# Editing a minibinder against a Bacillus PARP-type domain-containing protein

A tyrosine near the end of the target chain lay among hydrophobic side chains from a strand and two helices of a 74-residue minibinder. The target was a PARP-type domain-containing protein from Bacillus, possibly a single domain of it.

Target sequence: MTEIYNRKSLKTRKEQTCLGCLEIIPSGSDAVNNTGKSEYEFYDYYLHMECHEFLKQHSEYLEEGVWDGCVNDIKLEMEKEKNLYIL

Starting binder: QEIVPVETAERAFRRLINEEVESEEIRRAMLEDFREFLRSVVEETGEPTVDVEAGLRQMRRIRRKYAKGRRRIQ

Folding the sequences together gives this model.
């Protein structure tokens, strides 16, 4: 469980990597920054605005938290699920 | 709310893990976890069926339980 948490919207001062999709967030771009402490380590990560919104809309996939590339993984998961029972 | 027979859900999960998981031992454990879930649903509802979305949620949980090497921030 996260013990300390801060989330803020900002314009980036340098190029960052989005945790969700692992693509570059250019310098001067709107992004969301999340910082805090989990049980074992400090974390500090950025998300594209659209990746942040995507994760909010699909929080059922995040029961055990976020991870690197989670936006990409969830999109693939959603595709697999579309026809799973039909076949 | 869409529902399916428990046999259909089990078959779907078996196909999914056969594609994704190379270890027979792990696949067997995953399938048994899913069967236990299906049994509990039938016991609670009295029907040999499961809600599609509930089945998908459980499939995700089991697959995450057996996944390795992924760091999570909770």
């Amino acid at each position: 469980m996260t013990e300390i948490y801060n989330r803020k919207s900002l314009k980036t001062r340098k190029e960052q990597t989005c945790l969700g999709c692992l693509e570059i967030i250019p310098s001067g771009s709107d992004a969301v920054n999340n910082t805090g402490k989990s049980e074992y380590e400090f974390y500090d990560y950025y998300l594209h605005m659209e990746c942040h919104e995507f994760l909010k809309q699909h929080s059922e996939y995040l029961e055990e938290g976020v991870w690197d590339g989670c936006v990409n993984d969830i999109k693939l998961e959603m595709e697999k699920e579309k026809n799973l029972y039909i076949l | 709310q869409e529902i399916v027979p428990v046999e259909t859900a089990e078959r779907a999960f078996r196909r999914l893990i056969n594609e994704e998981v190379e270890s027979e031992e792990i696949r067997r454990a995953m399938l048994e976890d899913f069967r236990e879930f299906l049994r509990s649903v039938v016991e609670e509802t009295g029907e040999p069926t499961v809600d599609v979305e509930a089945g998908l949620r459980q499939m995700r949980r089991i697959r995450r339980k057996y996944a390795k090497g992924r760091r999570r921030i909770q």

Each variant carried one edit to the template, the best design up to that point. All structures, and all gains, losses and neutral effects, were computational estimates rather than measurements.

## R60V

Binder Arg60, in the third helix, packed against and hydrogen-bonded to target Tyr61 and formed a salt bridge with Glu81. Much weaker binding was computed for R60V. The variant could not be placed reliably on the target, probably because valine lacked the reach and charge for those interactions.

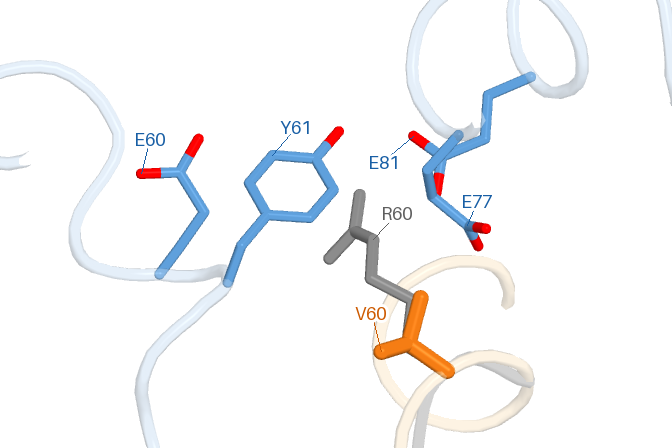
R60V overlaid on the template's pose, with the old side chain gray, the new one orange, and target residues, including Tyr61 and Glu81, blue. These views use one predicted model apiece and draw its polar contacts as dashes; only those that persist from model to model count as bonds in the text.

## R15V

In the binder's first helix, Arg15 hydrogen-bonded to the backbone of target Leu84 and rested against Leu87. Compared with the template, R15V was predicted to preserve affinity. Valine made no lasting contact, while binder Arg57 gained a salt bridge with target Glu63, suggesting that the lost interactions were minor or offset. Neutral edits such as this were not retained.

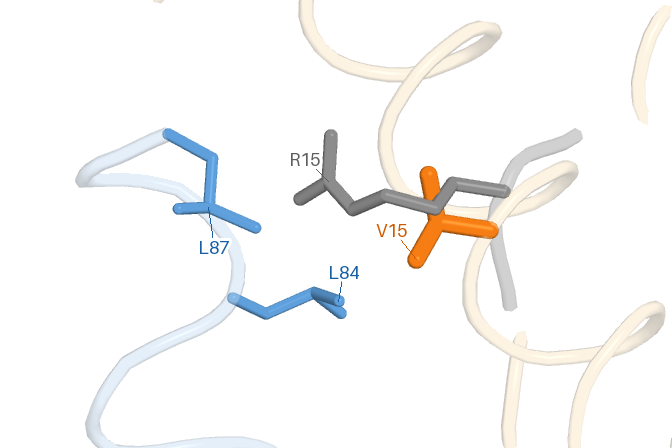
R15V beside target Leu84 and Leu87.

## R64I

Binder Arg64, in the third helix, formed a salt bridge with target Glu63 and lay against Glu64. With R64I in place, the binder was expected to bind less well. No dependable pose emerged, but isoleucine presumably suited this acidic loop less than a flexible, positive side chain did.

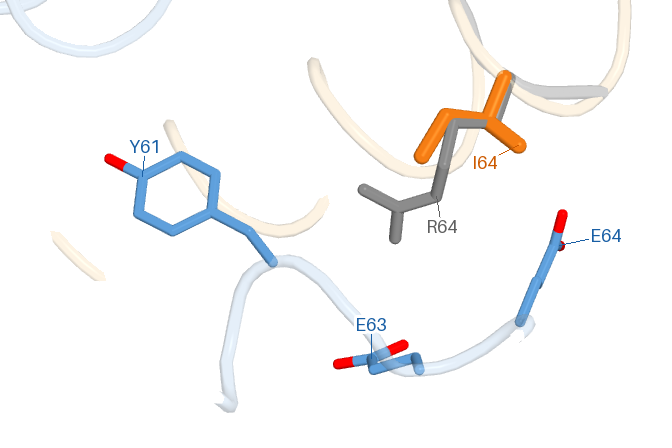
R64I overlaid on the template's pose, near target Tyr61, Glu63 and Glu64.

## V4I

Val4, on the binder's first strand, touched target Tyr85. Predicted affinity after V4I was essentially unchanged. Although larger, isoleucine kept no steady contact with the target, which suggested that this edge of the tyrosine's surroundings contributed little.

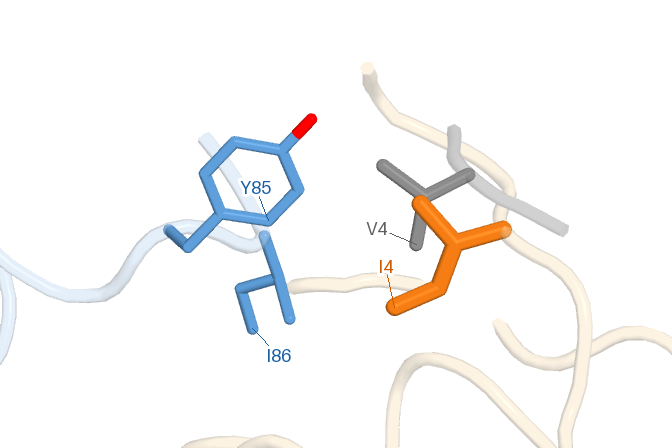
V4I with target Tyr85 and Ile86.

## R71E

Arg71, in the binder's C-terminal tail, formed a salt bridge with target Glu41. The binding computed for R71E was about the same. The edit brought two negative charges close together, a cost perhaps eased by a mobile tail or offset as binder Arg64 found target Glu77 and the Tyr61 backbone.

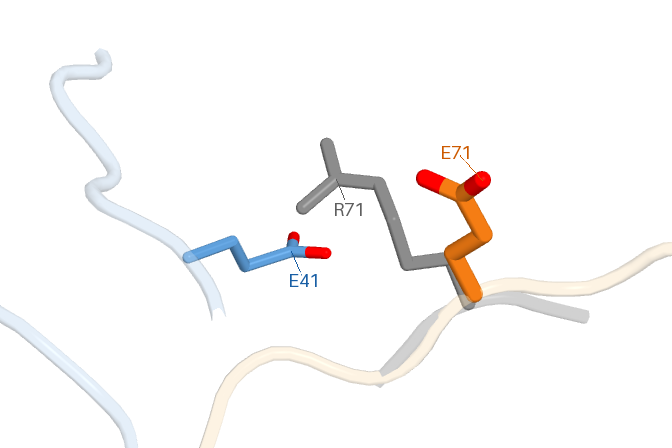
R71E next to target Glu41.

## R63Q

Binder Arg63, in the third helix, paired with target Glu77 but also sat near the like charge of Lys80. Relative to the template, R63Q was predicted to reduce affinity sharply. The binding pose became uncertain. Losing a positive charge at this largely acidic surface probably outweighed any relief from repulsion.

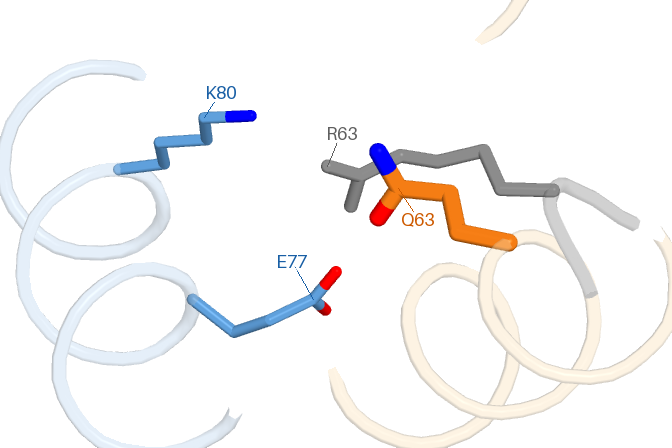
R63Q with target Glu77 and Lys80.

## A9H

Ala9, in the binder's first helix, packed against target Tyr85. With A9H in place, the binder was expected to bind far better, and this variant became the template. Histidine kept the packing and added a hydrogen bond to Tyr85, plausibly because its ring offered both a broader surface and polar nitrogens.

Shifts elsewhere may have contributed. Binder Arg57 paired with target Glu63, while binder Arg64 gave up Glu63 and reached Trp67 and the Tyr61 backbone. Binder Val52 lost its backbone hydrogen bond to Tyr85, and binder Arg63 its salt bridge with Glu77.

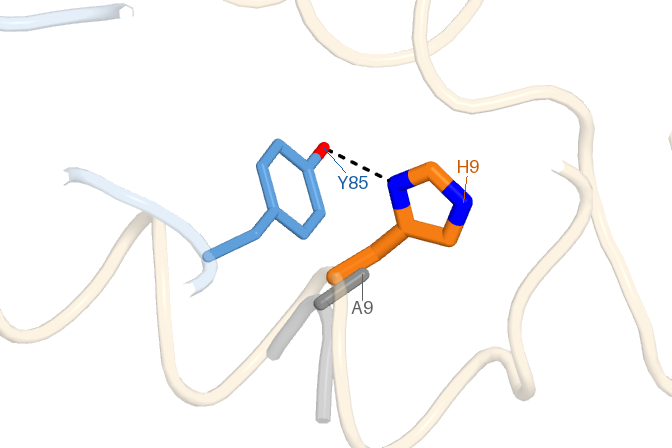
A9H beside target Tyr85.

## Q74H

The binder's last residue, Gln74, lay against target Glu64. Modelled affinity after Q74H stayed about level. Histidine only grazed target Glu3, Ser38, Tyr43 and Gly65, consistent with a terminal side chain that carried little of the interface.

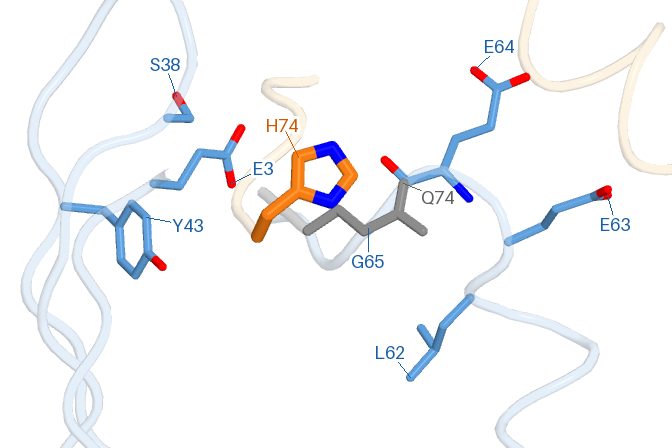
Q74H among target residues including Glu3, Ser38, Tyr43, Glu64 and Gly65.

## E2P

Glu2, in the binder's N-terminal loop, had no persistent target contact. Essentially unaltered binding was computed for E2P. Proline made none either, and its restricted backbone was probably easy to accommodate so near the chain end.

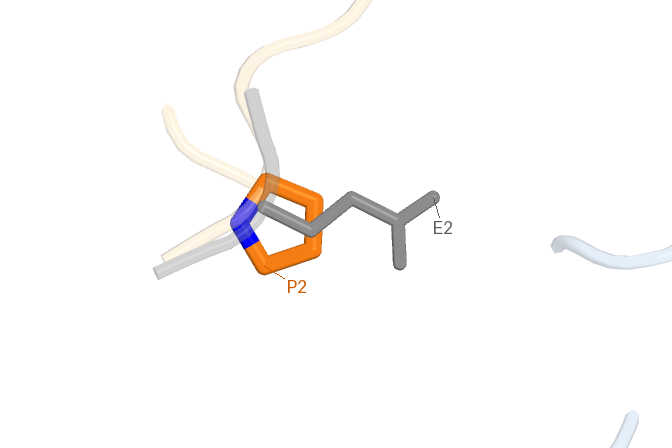
E2P, with no target residue close enough to be drawn.

## I73K

Ile73, in the binder's tail, packed against target Tyr43, Tyr45 and Val66 and shared a backbone-to-backbone hydrogen bond with Val66. Against the template, I73K was predicted to maintain affinity. Lysine lost the Val66 packing but kept that bond and both tyrosine contacts, while the backbone of binder Gln74 bonded to Tyr43. The lysine methylenes may have stood in for isoleucine's hydrocarbon.

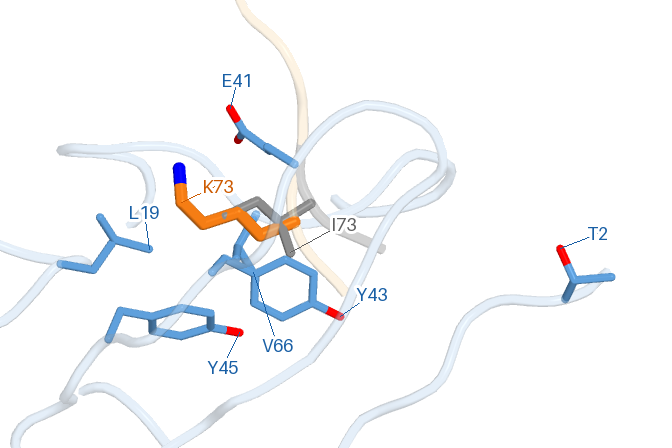
I73K near target Tyr43, Tyr45 and Val66.

## R15M

Binder Arg15 still hydrogen-bonded to the backbone of target Leu84. Carrying R15M, the binder was expected to bind about as well. Methionine lost the bond and merely brushed target Leu87, again suggesting that the bond was dispensable.

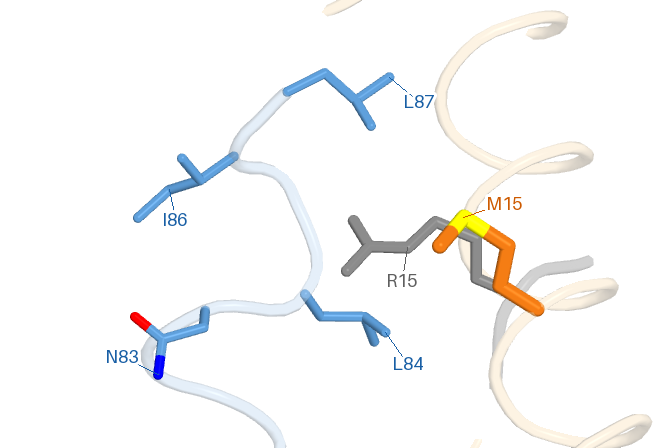
R15M with target Asn83, Leu84, Ile86 and Leu87.

## M59Y

Met59, in the binder's third helix, fitted against target Leu84 and Tyr85. Predicted affinity after M59Y fell steeply. No reliable pose was found, so the cause remained uncertain, but a rigid, bulky ring may have crowded a space to which flexible methionine could adapt.

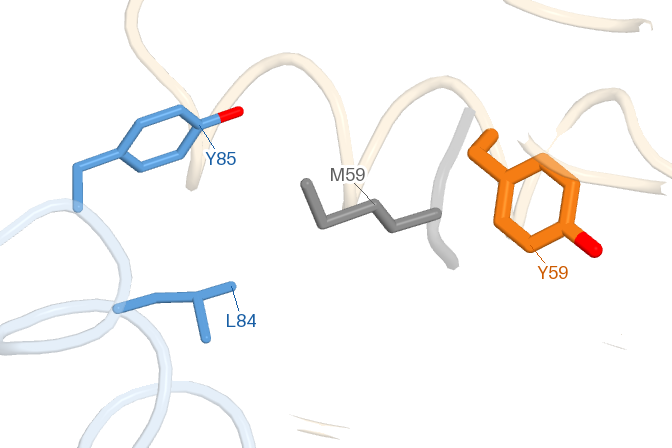
M59Y overlaid on the template's pose, beside target Leu84 and Tyr85.

## R72F

Arg72, in the binder's tail, rested on target Glu64 and Trp67 without forming a salt bridge. Much tighter binding was computed for R72F, which joined A9H in the template. Phenylalanine touched the same residues, and its nonpolar ring probably made a better partner for the tryptophan. Elsewhere, binder Glu20 gained packing against target Lys80, as did binder Arg64 against target Glu64.

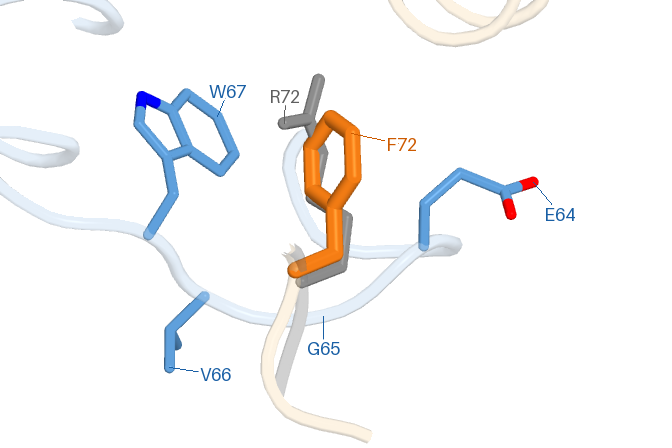
R72F with target Glu64, Gly65, Val66 and Trp67.

## R15F

In the new template, binder Arg15 retained its hydrogen bond to the backbone of target Leu84. R15F was predicted to leave affinity much as it was. The ring made only glancing contact with Leu84. Like valine and methionine, it apparently found little to grip from this position.

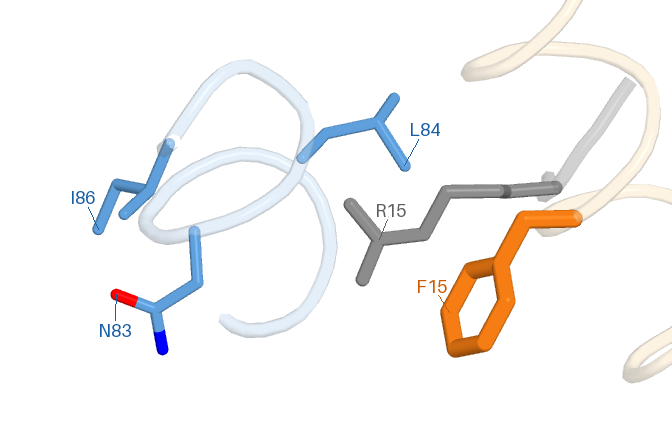
R15F near target Asn83, Leu84 and Ile86.

## L56V

Leu56, in the binder's third helix, packed against target Glu81 and Tyr85. With L56V in place, the binder was expected to bind far worse. Valine still touched both, so the contacts alone did not explain the loss. Its shorter, beta-branched side chain may have filled the space less well or strained the helix.

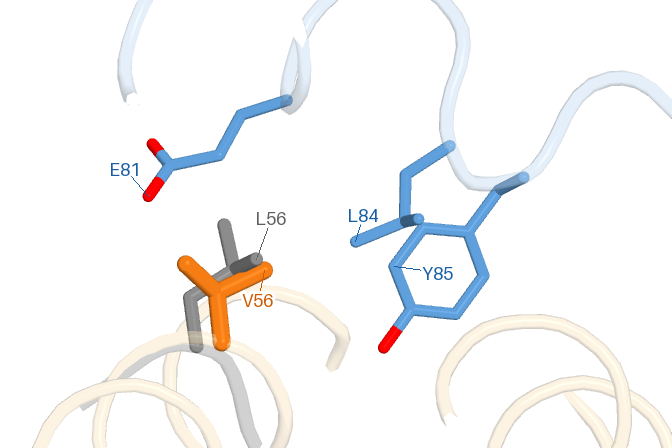
L56V with target Glu81, Leu84 and Tyr85.

## F72H

Binder Phe72 lay against target Glu64 and Trp67. Modelled affinity after F72H was reduced. Histidine kept both partners, although binder Arg63 lost a salt bridge with target Glu81. Since phenylalanine outperformed both arginine and histidine, the position probably rewarded a nonpolar surface more than a ring as such.

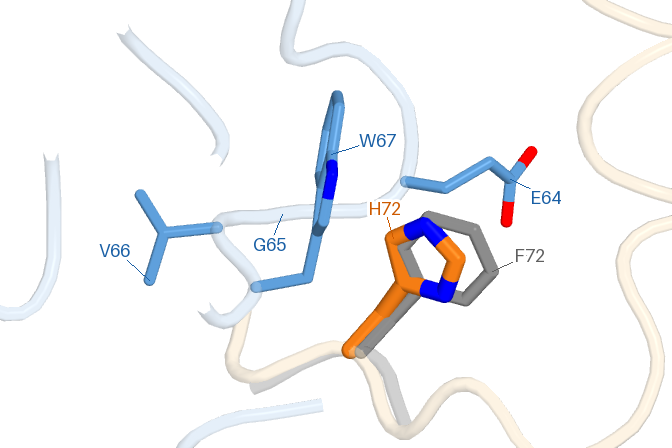
F72H beside the target loop from Glu64 to Trp67.

## I73W

Binder Ile73 still contacted target Tyr43, Tyr45 and Val66. Computed binding for I73W was about equal to the template's. Tryptophan exchanged packing on Tyr45 for target Leu19 and Trp67 and kept the backbone hydrogen bond with Val66. That bond, common to isoleucine, lysine and tryptophan, may have mattered more than side-chain identity.

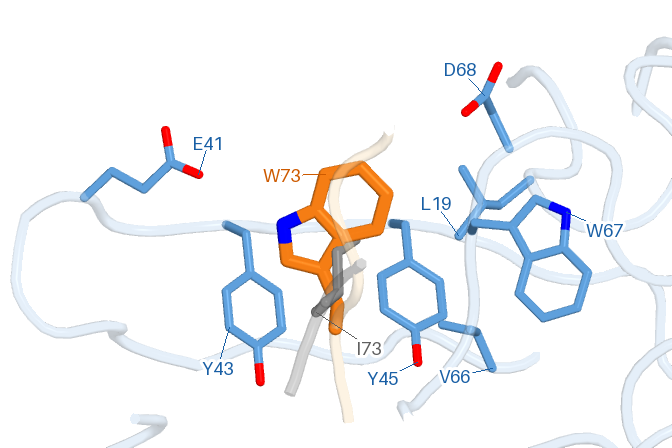
I73W among target residues including Leu19, Tyr43, Tyr45, Val66 and Trp67.

## R61K

Arg61, in the binder's third helix, formed a salt bridge with target Glu63. Compared with the template, R61K was predicted to preserve affinity. Lysine lost the bridge and only skimmed target Glu64. Binder Arg57, also paired with Glu63, may have made the bridge redundant.

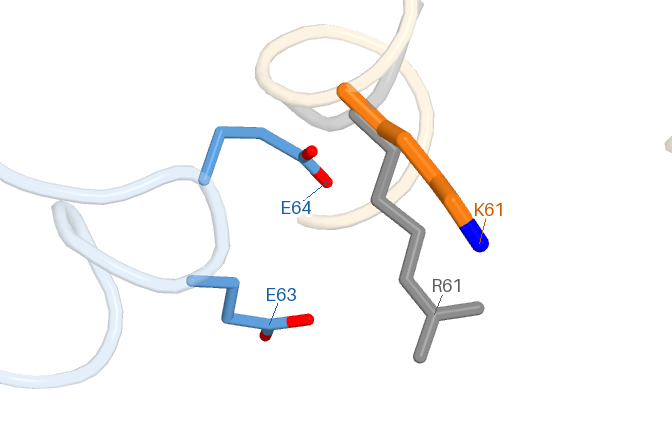
R61K with target Glu63 and Glu64.

## A9H/R72F and the preferences of the site

The best design was A9H/R72F, predicted to bind far better than the starting binder, with a confidently modelled interface.

Final binder: QEIVPVETHERAFRRLINEEVESEEIRRAMLEDFREFLRSVVEETGEPTVDVEAGLRQMRRIRRKYAKGRRFIQ

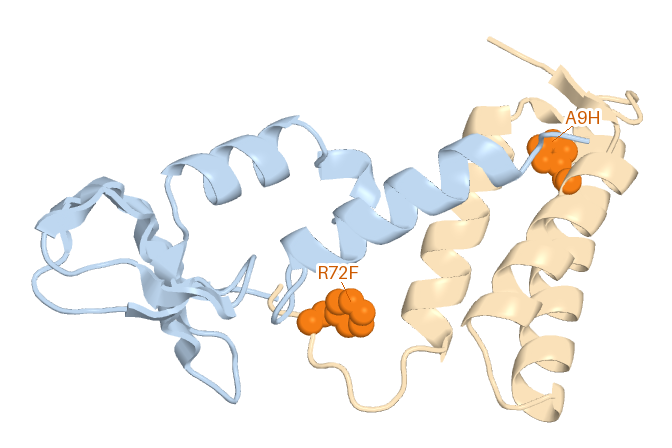
The final complex, with the target pale blue, the binder pale orange and the A9H/R72F side chains as orange spheres.

Around target Leu84 and Tyr85, the predictions favored close packing supplemented by a hydrogen bond: histidine at binder position 9, leucine at 56 and methionine at 59. At target Trp67, they favored a nonpolar ring, phenylalanine, at binder position 72. Along the acidic surface that included target Glu63, Glu77 and Glu81, they favored long, positive side chains, with arginine at binder positions 60, 63 and 64.

Binder positions 2, 4, 15, 61, 71 and 74 tolerated the replacements tried, as did 73, where the backbone bond to target Val66 persisted. The changes to avoid, by these predictions, were neutralizing the arginines at 60, 63 or 64, shortening Leu56, placing a bulky ring at 59, and using a polar side chain at 72.